Substitutions in a nanobody against a bacterial carbohydrate-binding protein

The starting design is a nanobody of 125 residues that sits against a carbohydrate-binding protein from a Bacillota bacterium, using its three binding loops (CDR1 to CDR3) and part of its framework. Every structure and every effect on binding described here is a computed prediction, presumably a reasonable guess, and none has been measured.

The target sequence is: MQDVFVDGRIAVKPMPVYQGRRATVKYKGLLAQSGAQKVYMHVGYGQDWKNSTDIPMSYVGGQCWQTDVTIDGTDRLNFCFRDNGGNWDNNWGMNWAVEIL

The starting nanobody is: QVQLVESGGGSVQAGGSLRLSCVASGDTFSLAMMGWFRQAPGKEREGVAALIVSSGTTYYADSVKGRFTVSLDNAKNTVYLQMNSLKPEDTALYYCAALRSLLLRSPGLDSIDYWGQGTQVTVSA

A model of the two together, with the target as the first chain:
């Protein structure tokens, strides 16, 4: 099954995501490339990052981490990543966002 | 210590082009990542484009992909932002920024190690 990584770092399926449903997120960014032992997806909804939470990701080989996210909000799913050592990848401050339908 | 000095800002009509330059001086061998942010009046500072020094890999905000190109001239310690097909929405103060490490110590912009003073870009309709 083919994953489409935008700029080689992030894949989200489906796109856009749907309220109340699940999406799969894969990550191959700077934390993965740096050999992080644990990666978390930091998630929030809308421009204010409402109901933010950290979701532990699973290593799936090939410097890739994966999790499923249940879409519990509206507007936009905003996200970035951290490891267990206090390091963050926020995409040069741009973060990542996908529309919620 | 690293100092970043931007230049090349100015006023241009929509559809025009500008090239920003950022000259880095001091302990520039320690830099891992360089790039550009911008801040429009009343808005938060936002990332525009970035470059990993060792590999040349580049990243862009969606709003500028295909129009802006970030590049580095190592011999001159200068990072450039070529800005084509400019829109009024690109009007902002543009900041050069640099990191000593690819790994950030916080989720926000306060983990950026060095900032320039900024150069103004104004795009008229």
């Amino acid at each position: 099954m083919q994953d489409v990584f935008v700029d080689g770092r992030i894949a989200v399926k489906p796109m856009p995501v749907y309220q109340g449903r699940r999406a799969t997120v894969k990550y191959k960014g700077l934390l993965a490339q740096s050999g992080a032992q644990k990666v978390y997806m930091h998630v929030g909804y809308g421009q204010d990052w409402k109901n933010s939470t950290d979701i532990p990701m699973s290593y799936v080989g090939g410097q890739c981490w994966q999790t499923d996210v249940t879409i519990d909000g509206t507007d936009r799913l905003n996200f970035c990543f951290r490891d267990n050592g206090g390091n963050w990848d926020n995409n040069w401050g741009m973060n990542w966002a996908v529309e919620i339908l | 210590q690293v100092q970043l000095v931007e230049s090349g800002g100015g006023s241009v009509q929509a559809g025009g082009s500008l090239r920003l330059s950022c000259v880095a001086s001091g302990d520039t061998f320690s830099l891992a990542m360089m790039g550009w942010f911008r801040q429009a009046p009343g808005k938060e500072r936002e990332g525009v484009a970035a470059l990993i020094v060792s590999s040349g890999t580049t990243y862009y905000a969606d709003s500028v992909k295909g129009r802006f190109t970030v590049s580095l001239d190592n011999a001159k310690n200068t990072v450039y932002l070529q800005m084509n097909s400019l829109k009024p929405e690109d009007t902002a103060l543009y900041y050069c920024a640099a990191l000593r490490s690819l790994l950030l110590r916080s989720p926000g912009l306060d983990s950026i190690d060095y900032w320039g003073q900024g150069t103004q870009v104004t795009v008229s309709a």

Residues are numbered sequentially along each chain, without an antibody numbering scheme. The target's Trp92, in a loop, lies among the binder's Met33, Phe37, Ala50, Ala97 and Leu99, and hydrogen bonds to the binder's backbone at Trp36 and Ala49. The binder's Tyr59 rests on target Arg9. In CDR3, Leu103 meets target Leu31 and Asn87, while Leu104 and Pro107 run along target Trp88 and Asn90.

What happens if we change the binder's leucine 99 to alanine, in CDR3? Predicted binding is about unchanged. Leucine lies against target Trp92, whereas the short alanine only grazes it, and the hydrogen bond from the binder's Trp36 backbone to that tryptophan disappears. This design seems to tolerate both losses, but the starting sequence remains the current lead.

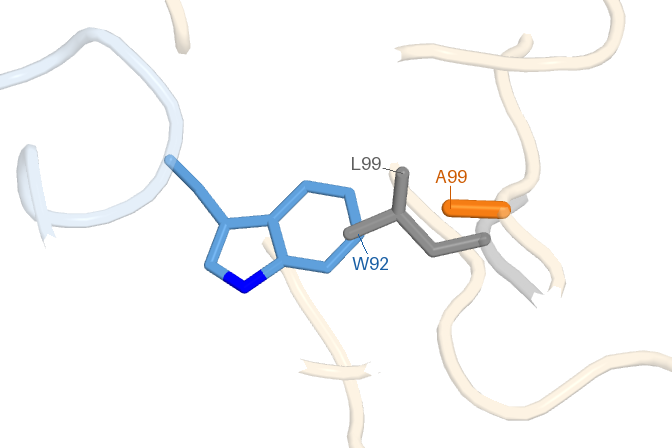
Leucine 99 to alanine beside target Trp92, with the old side chain gray, the new one orange and the target blue. Each close-up shows one of several predicted models, with close polar atoms joined by dashes; only those that persist from model to model count as bonds in the text.

What about tyrosine 59 to aspartate, in CDR2? The result is a large predicted loss. Tyrosine offers target Arg9 a broad ring to lie against, and although a negative charge might seem a good partner for arginine, aspartate gives up that surface. The candidate cannot be placed reliably on the target, so this explanation is tentative.

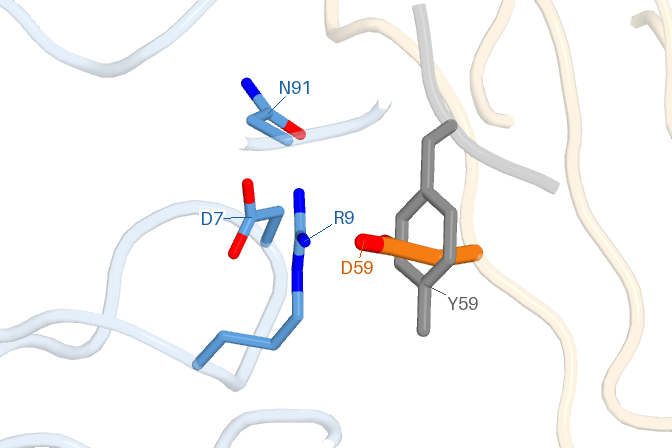
Tyrosine 59 to aspartate, with target Asp7, Arg9 and Asn91.

How does a larger ring fare, with tyrosine 59 to tryptophan? It ranks worse. The modelled placement is again too uncertain to show what replaces the contact with target Arg9. Being aromatic is apparently not enough here, and tyrosine stays.

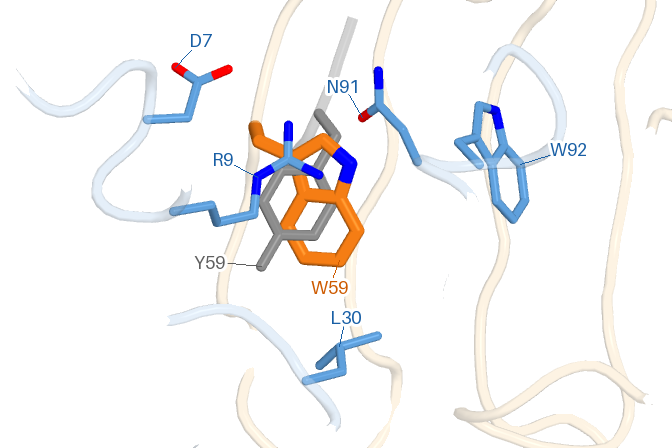
Tyrosine 59 to tryptophan, with target Asp7, Arg9, Leu30, Asn91 and Trp92.

In CDR1, what comes of methionine 33 to tyrosine? Predicted binding is improved. Methionine touches target Trp92, while tyrosine keeps that contact and also reaches Leu30 in a target helix. A flat, rigid ring plausibly bridges these hydrophobic side chains better than a flexible chain does. This candidate becomes the current lead.

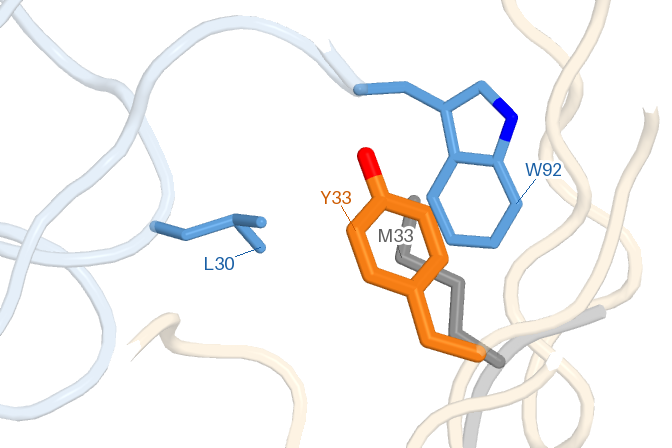
Methionine 33 to tyrosine, with target Leu30 and Trp92.

And leucine 103 to phenylalanine, in CDR3? The calculation favors it. In the current lead, leucine contacts target Leu30, Leu31 and Asn87. Phenylalanine retains these and adds target Ser34 and Trp88, while the binder's Ile52 settles against target Leu30. The ring seems to fill more of the space between the target's helix and strand, and Phe103 is carried forward with Tyr33.

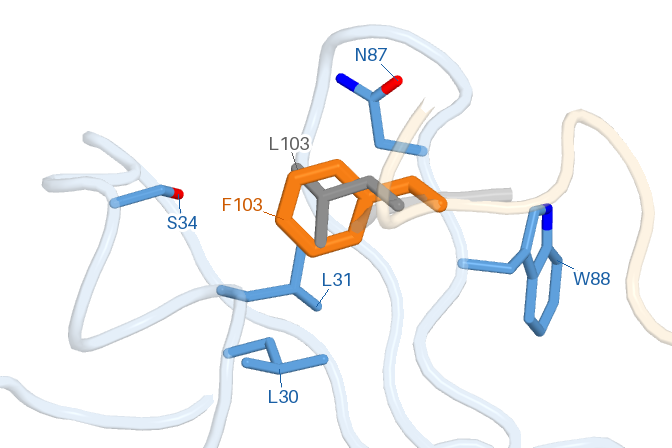
Leucine 103 to phenylalanine, with target Leu30, Leu31, Ser34, Asn87 and Trp88.

What if we remove just a hydroxyl, changing the binder's tyrosine 33 to phenylalanine? Predicted binding is reduced. Both rings lie against target Leu30 and Trp92, so the contacts do not explain the difference. The hydroxyl appears to contribute something, and tyrosine is kept.

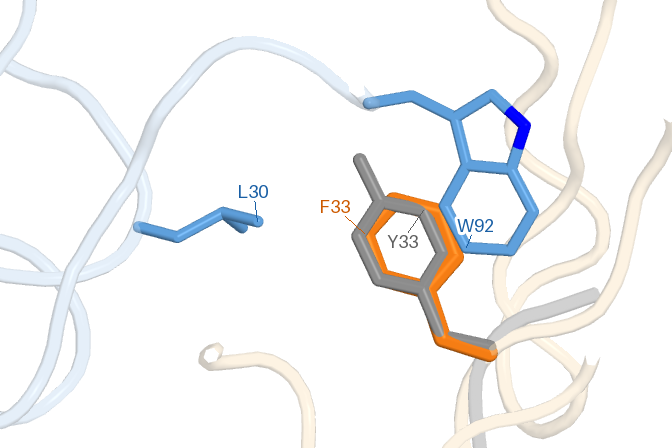
Tyrosine 33 to phenylalanine, with target Leu30 and Trp92.

How does serine 106 to leucine do, in CDR3? This candidate ranks worse. Serine only brushes target Trp88, and leucine does no more. The substitution probably adds hydrophobic surface without finding anywhere to bury it.

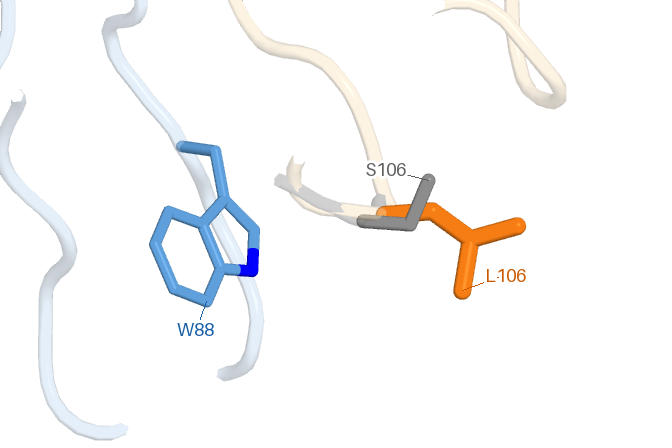
Serine 106 to leucine, with target Trp88.

Further along that loop, what does leucine 109 to phenylalanine bring? The ranking hardly moves. Leucine skims target Asn90 and Gly93, and phenylalanine has no consistent partner on the target. Elsewhere, the binder's Gly108 backbone gains a hydrogen bond to target Asn90 and the binder's Ile112 meets target Trp92, without a clear net benefit. The current lead stands.

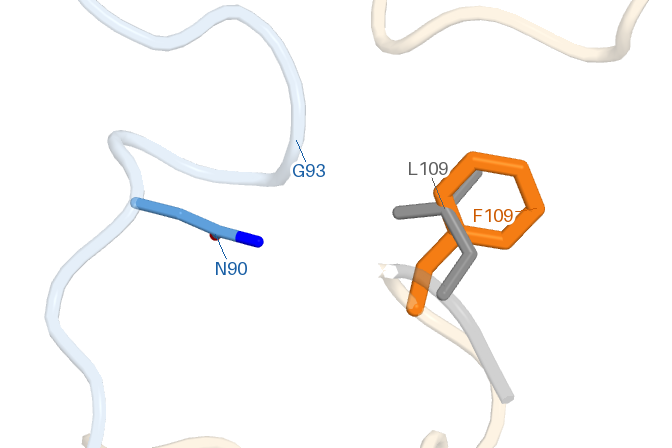
Leucine 109 to phenylalanine, with target Asn90 and Gly93.

What does leucine 99 to alanine do now that the binder carries Tyr33 and Phe103? Predicted binding is sharply reduced. Alanine loses the leucine's contact with target Trp92, the binder's Trp36 and Phe37 lose their hold on that residue too, and Tyr33 leaves target Leu30. New contacts from binder Ile52 and Leu102 to Trp92, and from binder Gly108 to target Asn90, do not compensate. The tryptophan seems to sit differently, and a substitution tolerated in one design proves costly in another.

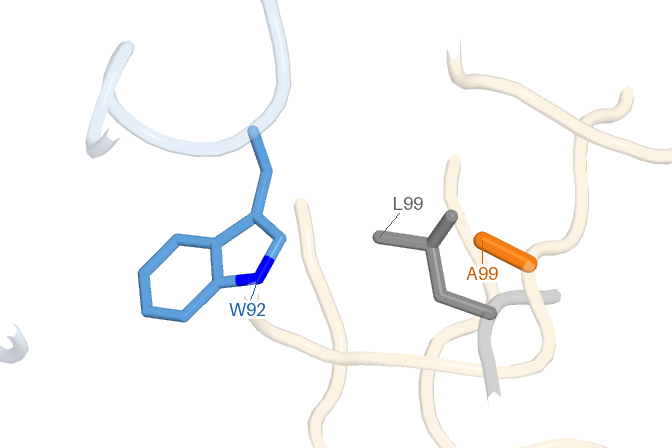
Leucine 99 to alanine, with target Trp92.

What would you expect from tyrosine 59 to arginine, in CDR2? It is disfavored by the calculation. Tyrosine here lies against target Asp7 and Arg9. Arginine keeps only the Arg9 contact, bringing positive charges together, and the binder's Tyr33 and Ile52 both part from target Leu30. Repulsion may contribute, but since aspartate and tryptophan also lose, the particular fit of tyrosine probably matters as well.

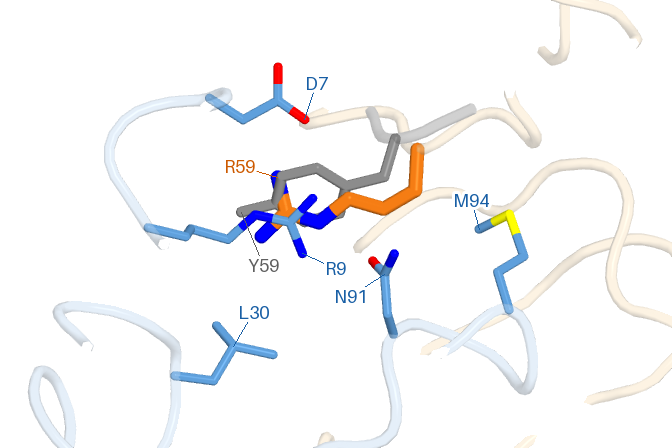
Tyrosine 59 to arginine, with target Asp7, Arg9, Leu30, Asn91 and Met94.

And the binder's tyrosine 33 to asparagine? That ranks far worse. Asparagine still touches target Trp92 but no longer reaches Leu30. A small polar group seems a poor replacement for a ring that spans both.

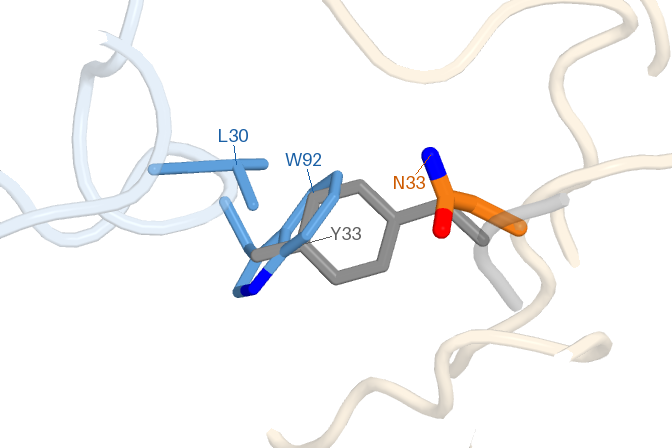
Tyrosine 33 to asparagine, with target Leu30 and Trp92.

How does a flexible side chain fare in CDR3, with serine 106 to methionine? It gives a predicted loss. Like serine and leucine, methionine makes only glancing contact with target Trp88. Neither larger hydrophobic residue gains a contact, which suggests that small, polar serine suits this part of the loop better.

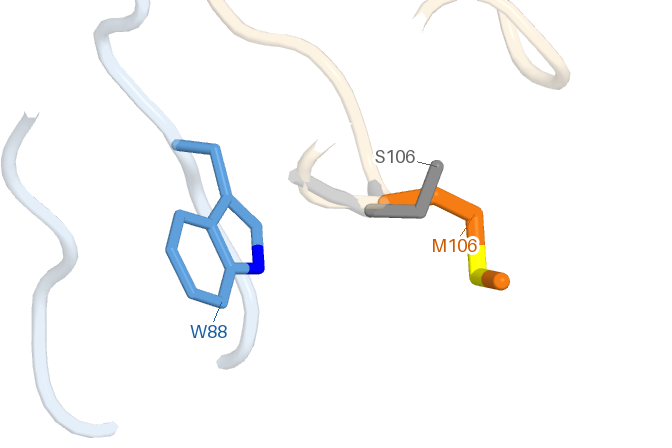
Serine 106 to methionine, with target Trp88.

What follows from leucine 104 to phenylalanine, also in CDR3? This is a predicted gain. In the current lead, leucine holds target Trp88 through a hydrogen bond between backbones. Phenylalanine preserves the bond and lays its ring against target Asn90 and Trp92, and binder Gly108 gains a backbone hydrogen bond to Asn90. These additions apparently outweigh the contacts lost between binder Leu99 and target Trp92 and between binder Leu102 and target Leu30. Phe104 joins the current lead.

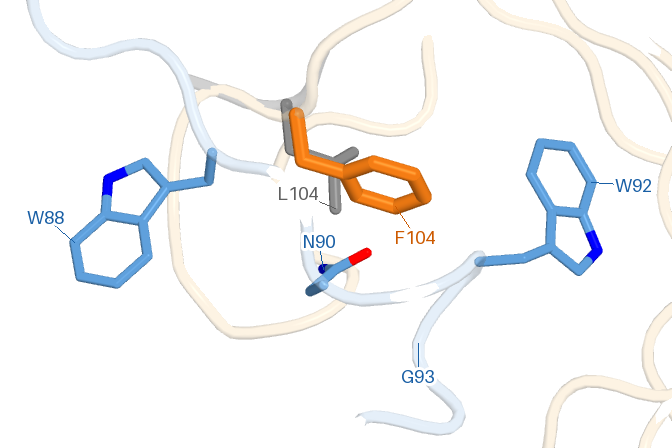
Leucine 104 to phenylalanine, with target Trp88, Asn90, Trp92 and Gly93.

What about glycine 35 to serine, in CDR1? The calculation strongly disfavors it. Glycine lies just within reach of target Trp92, and serine makes no lasting target contact. The tryptophan loses its hydrogen bonds to binder Trp36 and Ala49 and meets binder Ile52 and Tyr59, while binder Phe37 moves from it to target Gly93. Even a small side chain here may crowd the tryptophan out of its seat.

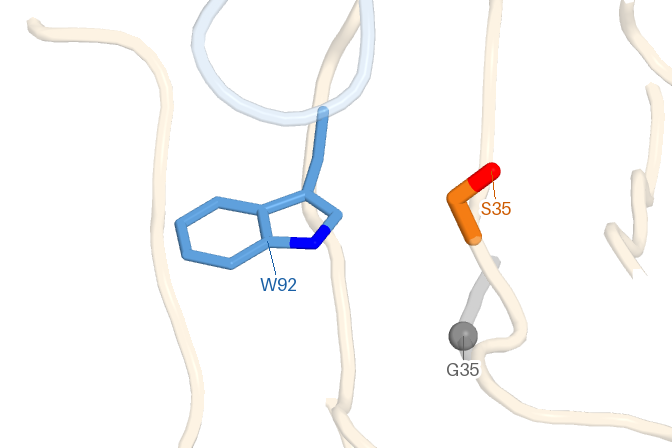
Glycine 35 to serine, with target Trp92.

With Phe104 in the binder, how does leucine 109 to phenylalanine fare? Predicted binding is improved. Leucine only grazes target Gly93, and phenylalanine again finds no stable partner on the target. The gains lie elsewhere: binder Lys65 forms a salt bridge with target Asp7, and the backbones of binder Arg105 and Ser106 hydrogen bond to target Trp88 and Asn90, respectively. The ring may act indirectly by shaping CDR3, and this candidate becomes the current lead.

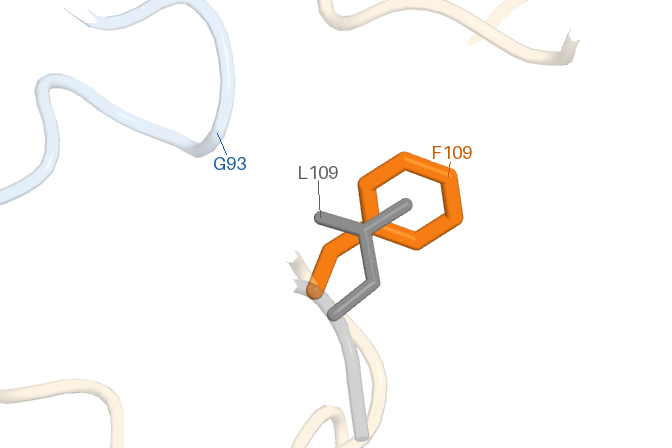
Leucine 109 to phenylalanine, with target Gly93.

What if we change the binder's phenylalanine 104 to isoleucine? A large predicted loss follows. The backbone bond to target Trp88 survives, but the ring's contacts with target Asn90 and Trp92 vanish. Binder Phe103 also leaves Trp88, and binder Arg105 loses hydrogen bonds to target Gly86 and Trp88. Contacts gained by binder Ala61 with target Met94 and binder Leu99 with Trp92 fall short. As with leucine, a branched side chain seems unable to cover the surface that the ring does.

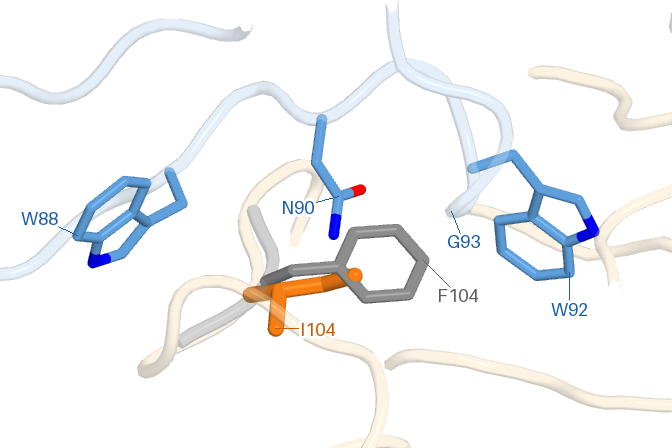
Phenylalanine 104 to isoleucine, with target Trp88, Asn90, Trp92 and Gly93.

Where does proline 107 to glutamate rank, in CDR3? It comes out about level with the current lead. Proline nestles against target Trp49, Cys80 and Trp88, and of these glutamate keeps only Trp49. Both make backbone hydrogen bonds to target Asn90 and Asn95, so the backbone may matter more here than the side chain. Proline is retained.

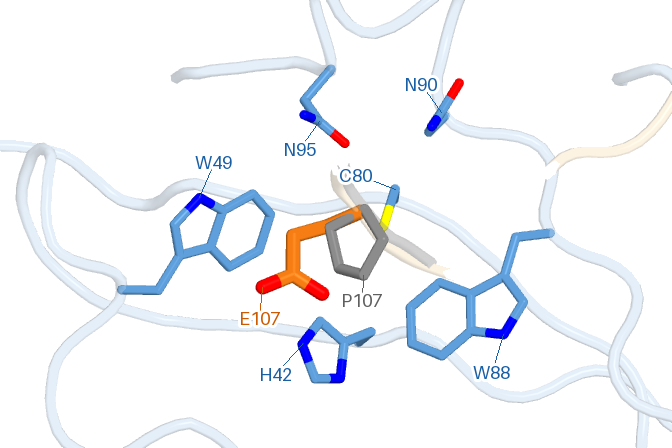
Proline 107 to glutamate, with target His42, Trp49, Cys80, Trp88, Asn90 and Asn95.

At the base of CDR3, what does alanine 97 to methionine do? Predicted binding is reduced. Alanine sits snugly against target Trp92, yet the longer methionine hardly reaches it. The tryptophan loses its hydrogen bonds to binder Trp36 and Ala49 and its contact with binder Ile112. The binder's Tyr59, Phe104 and Pro107 pick up target Trp92, Gly93 and His42, respectively, which suggests that the added bulk shifts the interface.

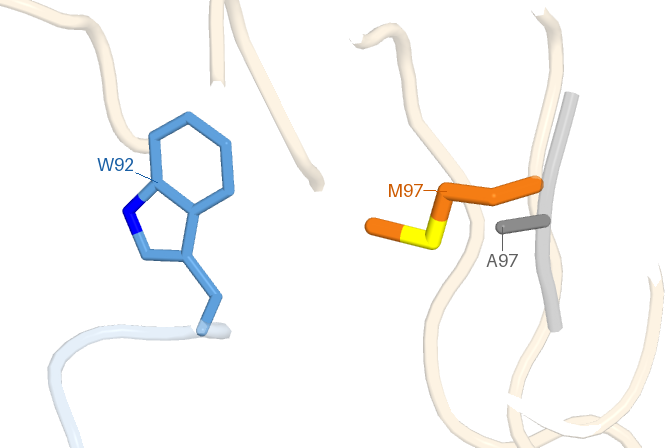
Alanine 97 to methionine, with target Trp92.

And what of tyrosine 33 to tryptophan, in CDR1? The candidate ranks far worse. The larger ring keeps target Trp92 but loses target Leu30. The hydrogen bonds from binder Trp36 and Ala49 to Trp92 also go, as does the salt bridge from binder Lys65 to target Asp7. Together with methionine, phenylalanine and asparagine, this suggests a site suited to both the size and the hydroxyl of tyrosine.

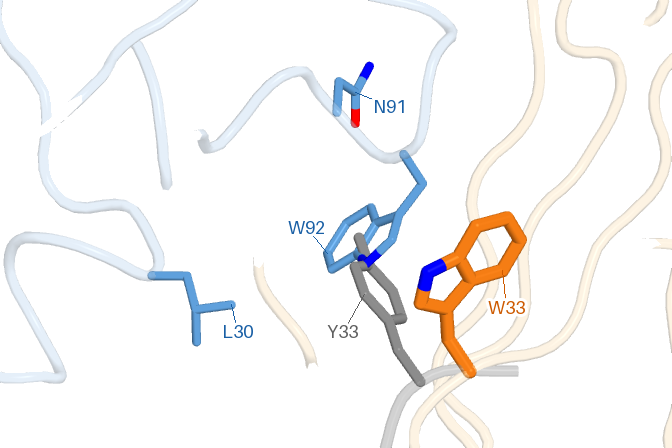
Tyrosine 33 to tryptophan, with target Leu30, Asn91 and Trp92.

The best design overall combines methionine 33 to tyrosine, leucine 103 to phenylalanine, leucine 104 to phenylalanine and leucine 109 to phenylalanine. It ranks far better than the start, and its interface is predicted with confidence.

Its sequence is: QVQLVESGGGSVQAGGSLRLSCVASGDTFSLAYMGWFRQAPGKEREGVAALIVSSGTTYYADSVKGRFTVSLDNAKNTVYLQMNSLKPEDTALYYCAALRSLFFRSPGFDSIDYWGQGTQVTVSA

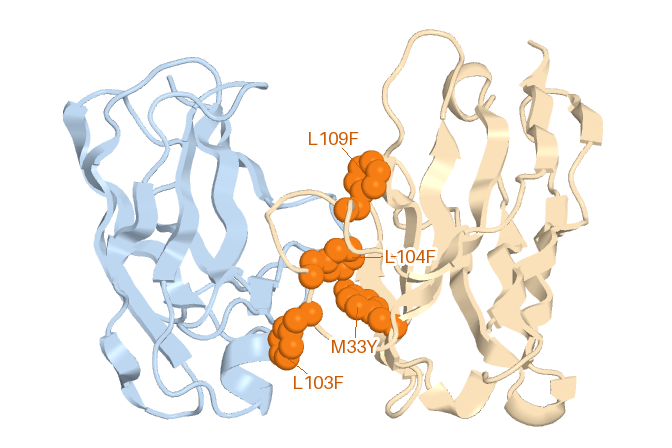
The whole final complex, with the target pale blue, the binder pale orange and the side chains that differ from the start as orange spheres.

So what does this target want from a binder? The predictions favor a close-fitting pocket for its Trp92, lined by the binder's Tyr33, Phe37, Ala50, Ala97, Phe104 and Ile112, with hydrogen bonds to the backbone at Trp36 and Ala49. They favor rings that span neighboring target residues: tyrosine at binder position 33 for Leu30 and Trp92, phenylalanine at 103 for the helix and Trp88, and phenylalanine at 104 for Asn90 and Trp92. They also favor a CDR3 backbone that hydrogen bonds along target Trp88, Asn90 and Asn95, perhaps helped by the binder's Phe109. Binder Tyr59 against target Arg9 and binder Lys65 paired with target Asp7 complete the preferred interface.

The predictions disfavor added bulk at binder positions 35 and 97, larger hydrophobic residues at 106, a branched side chain in place of the ring at 104, and every replacement tried for Tyr33 or Tyr59. Leucine is the safer choice at 99, and that position and 109 both show that the predicted effect of a substitution can depend on the rest of the design.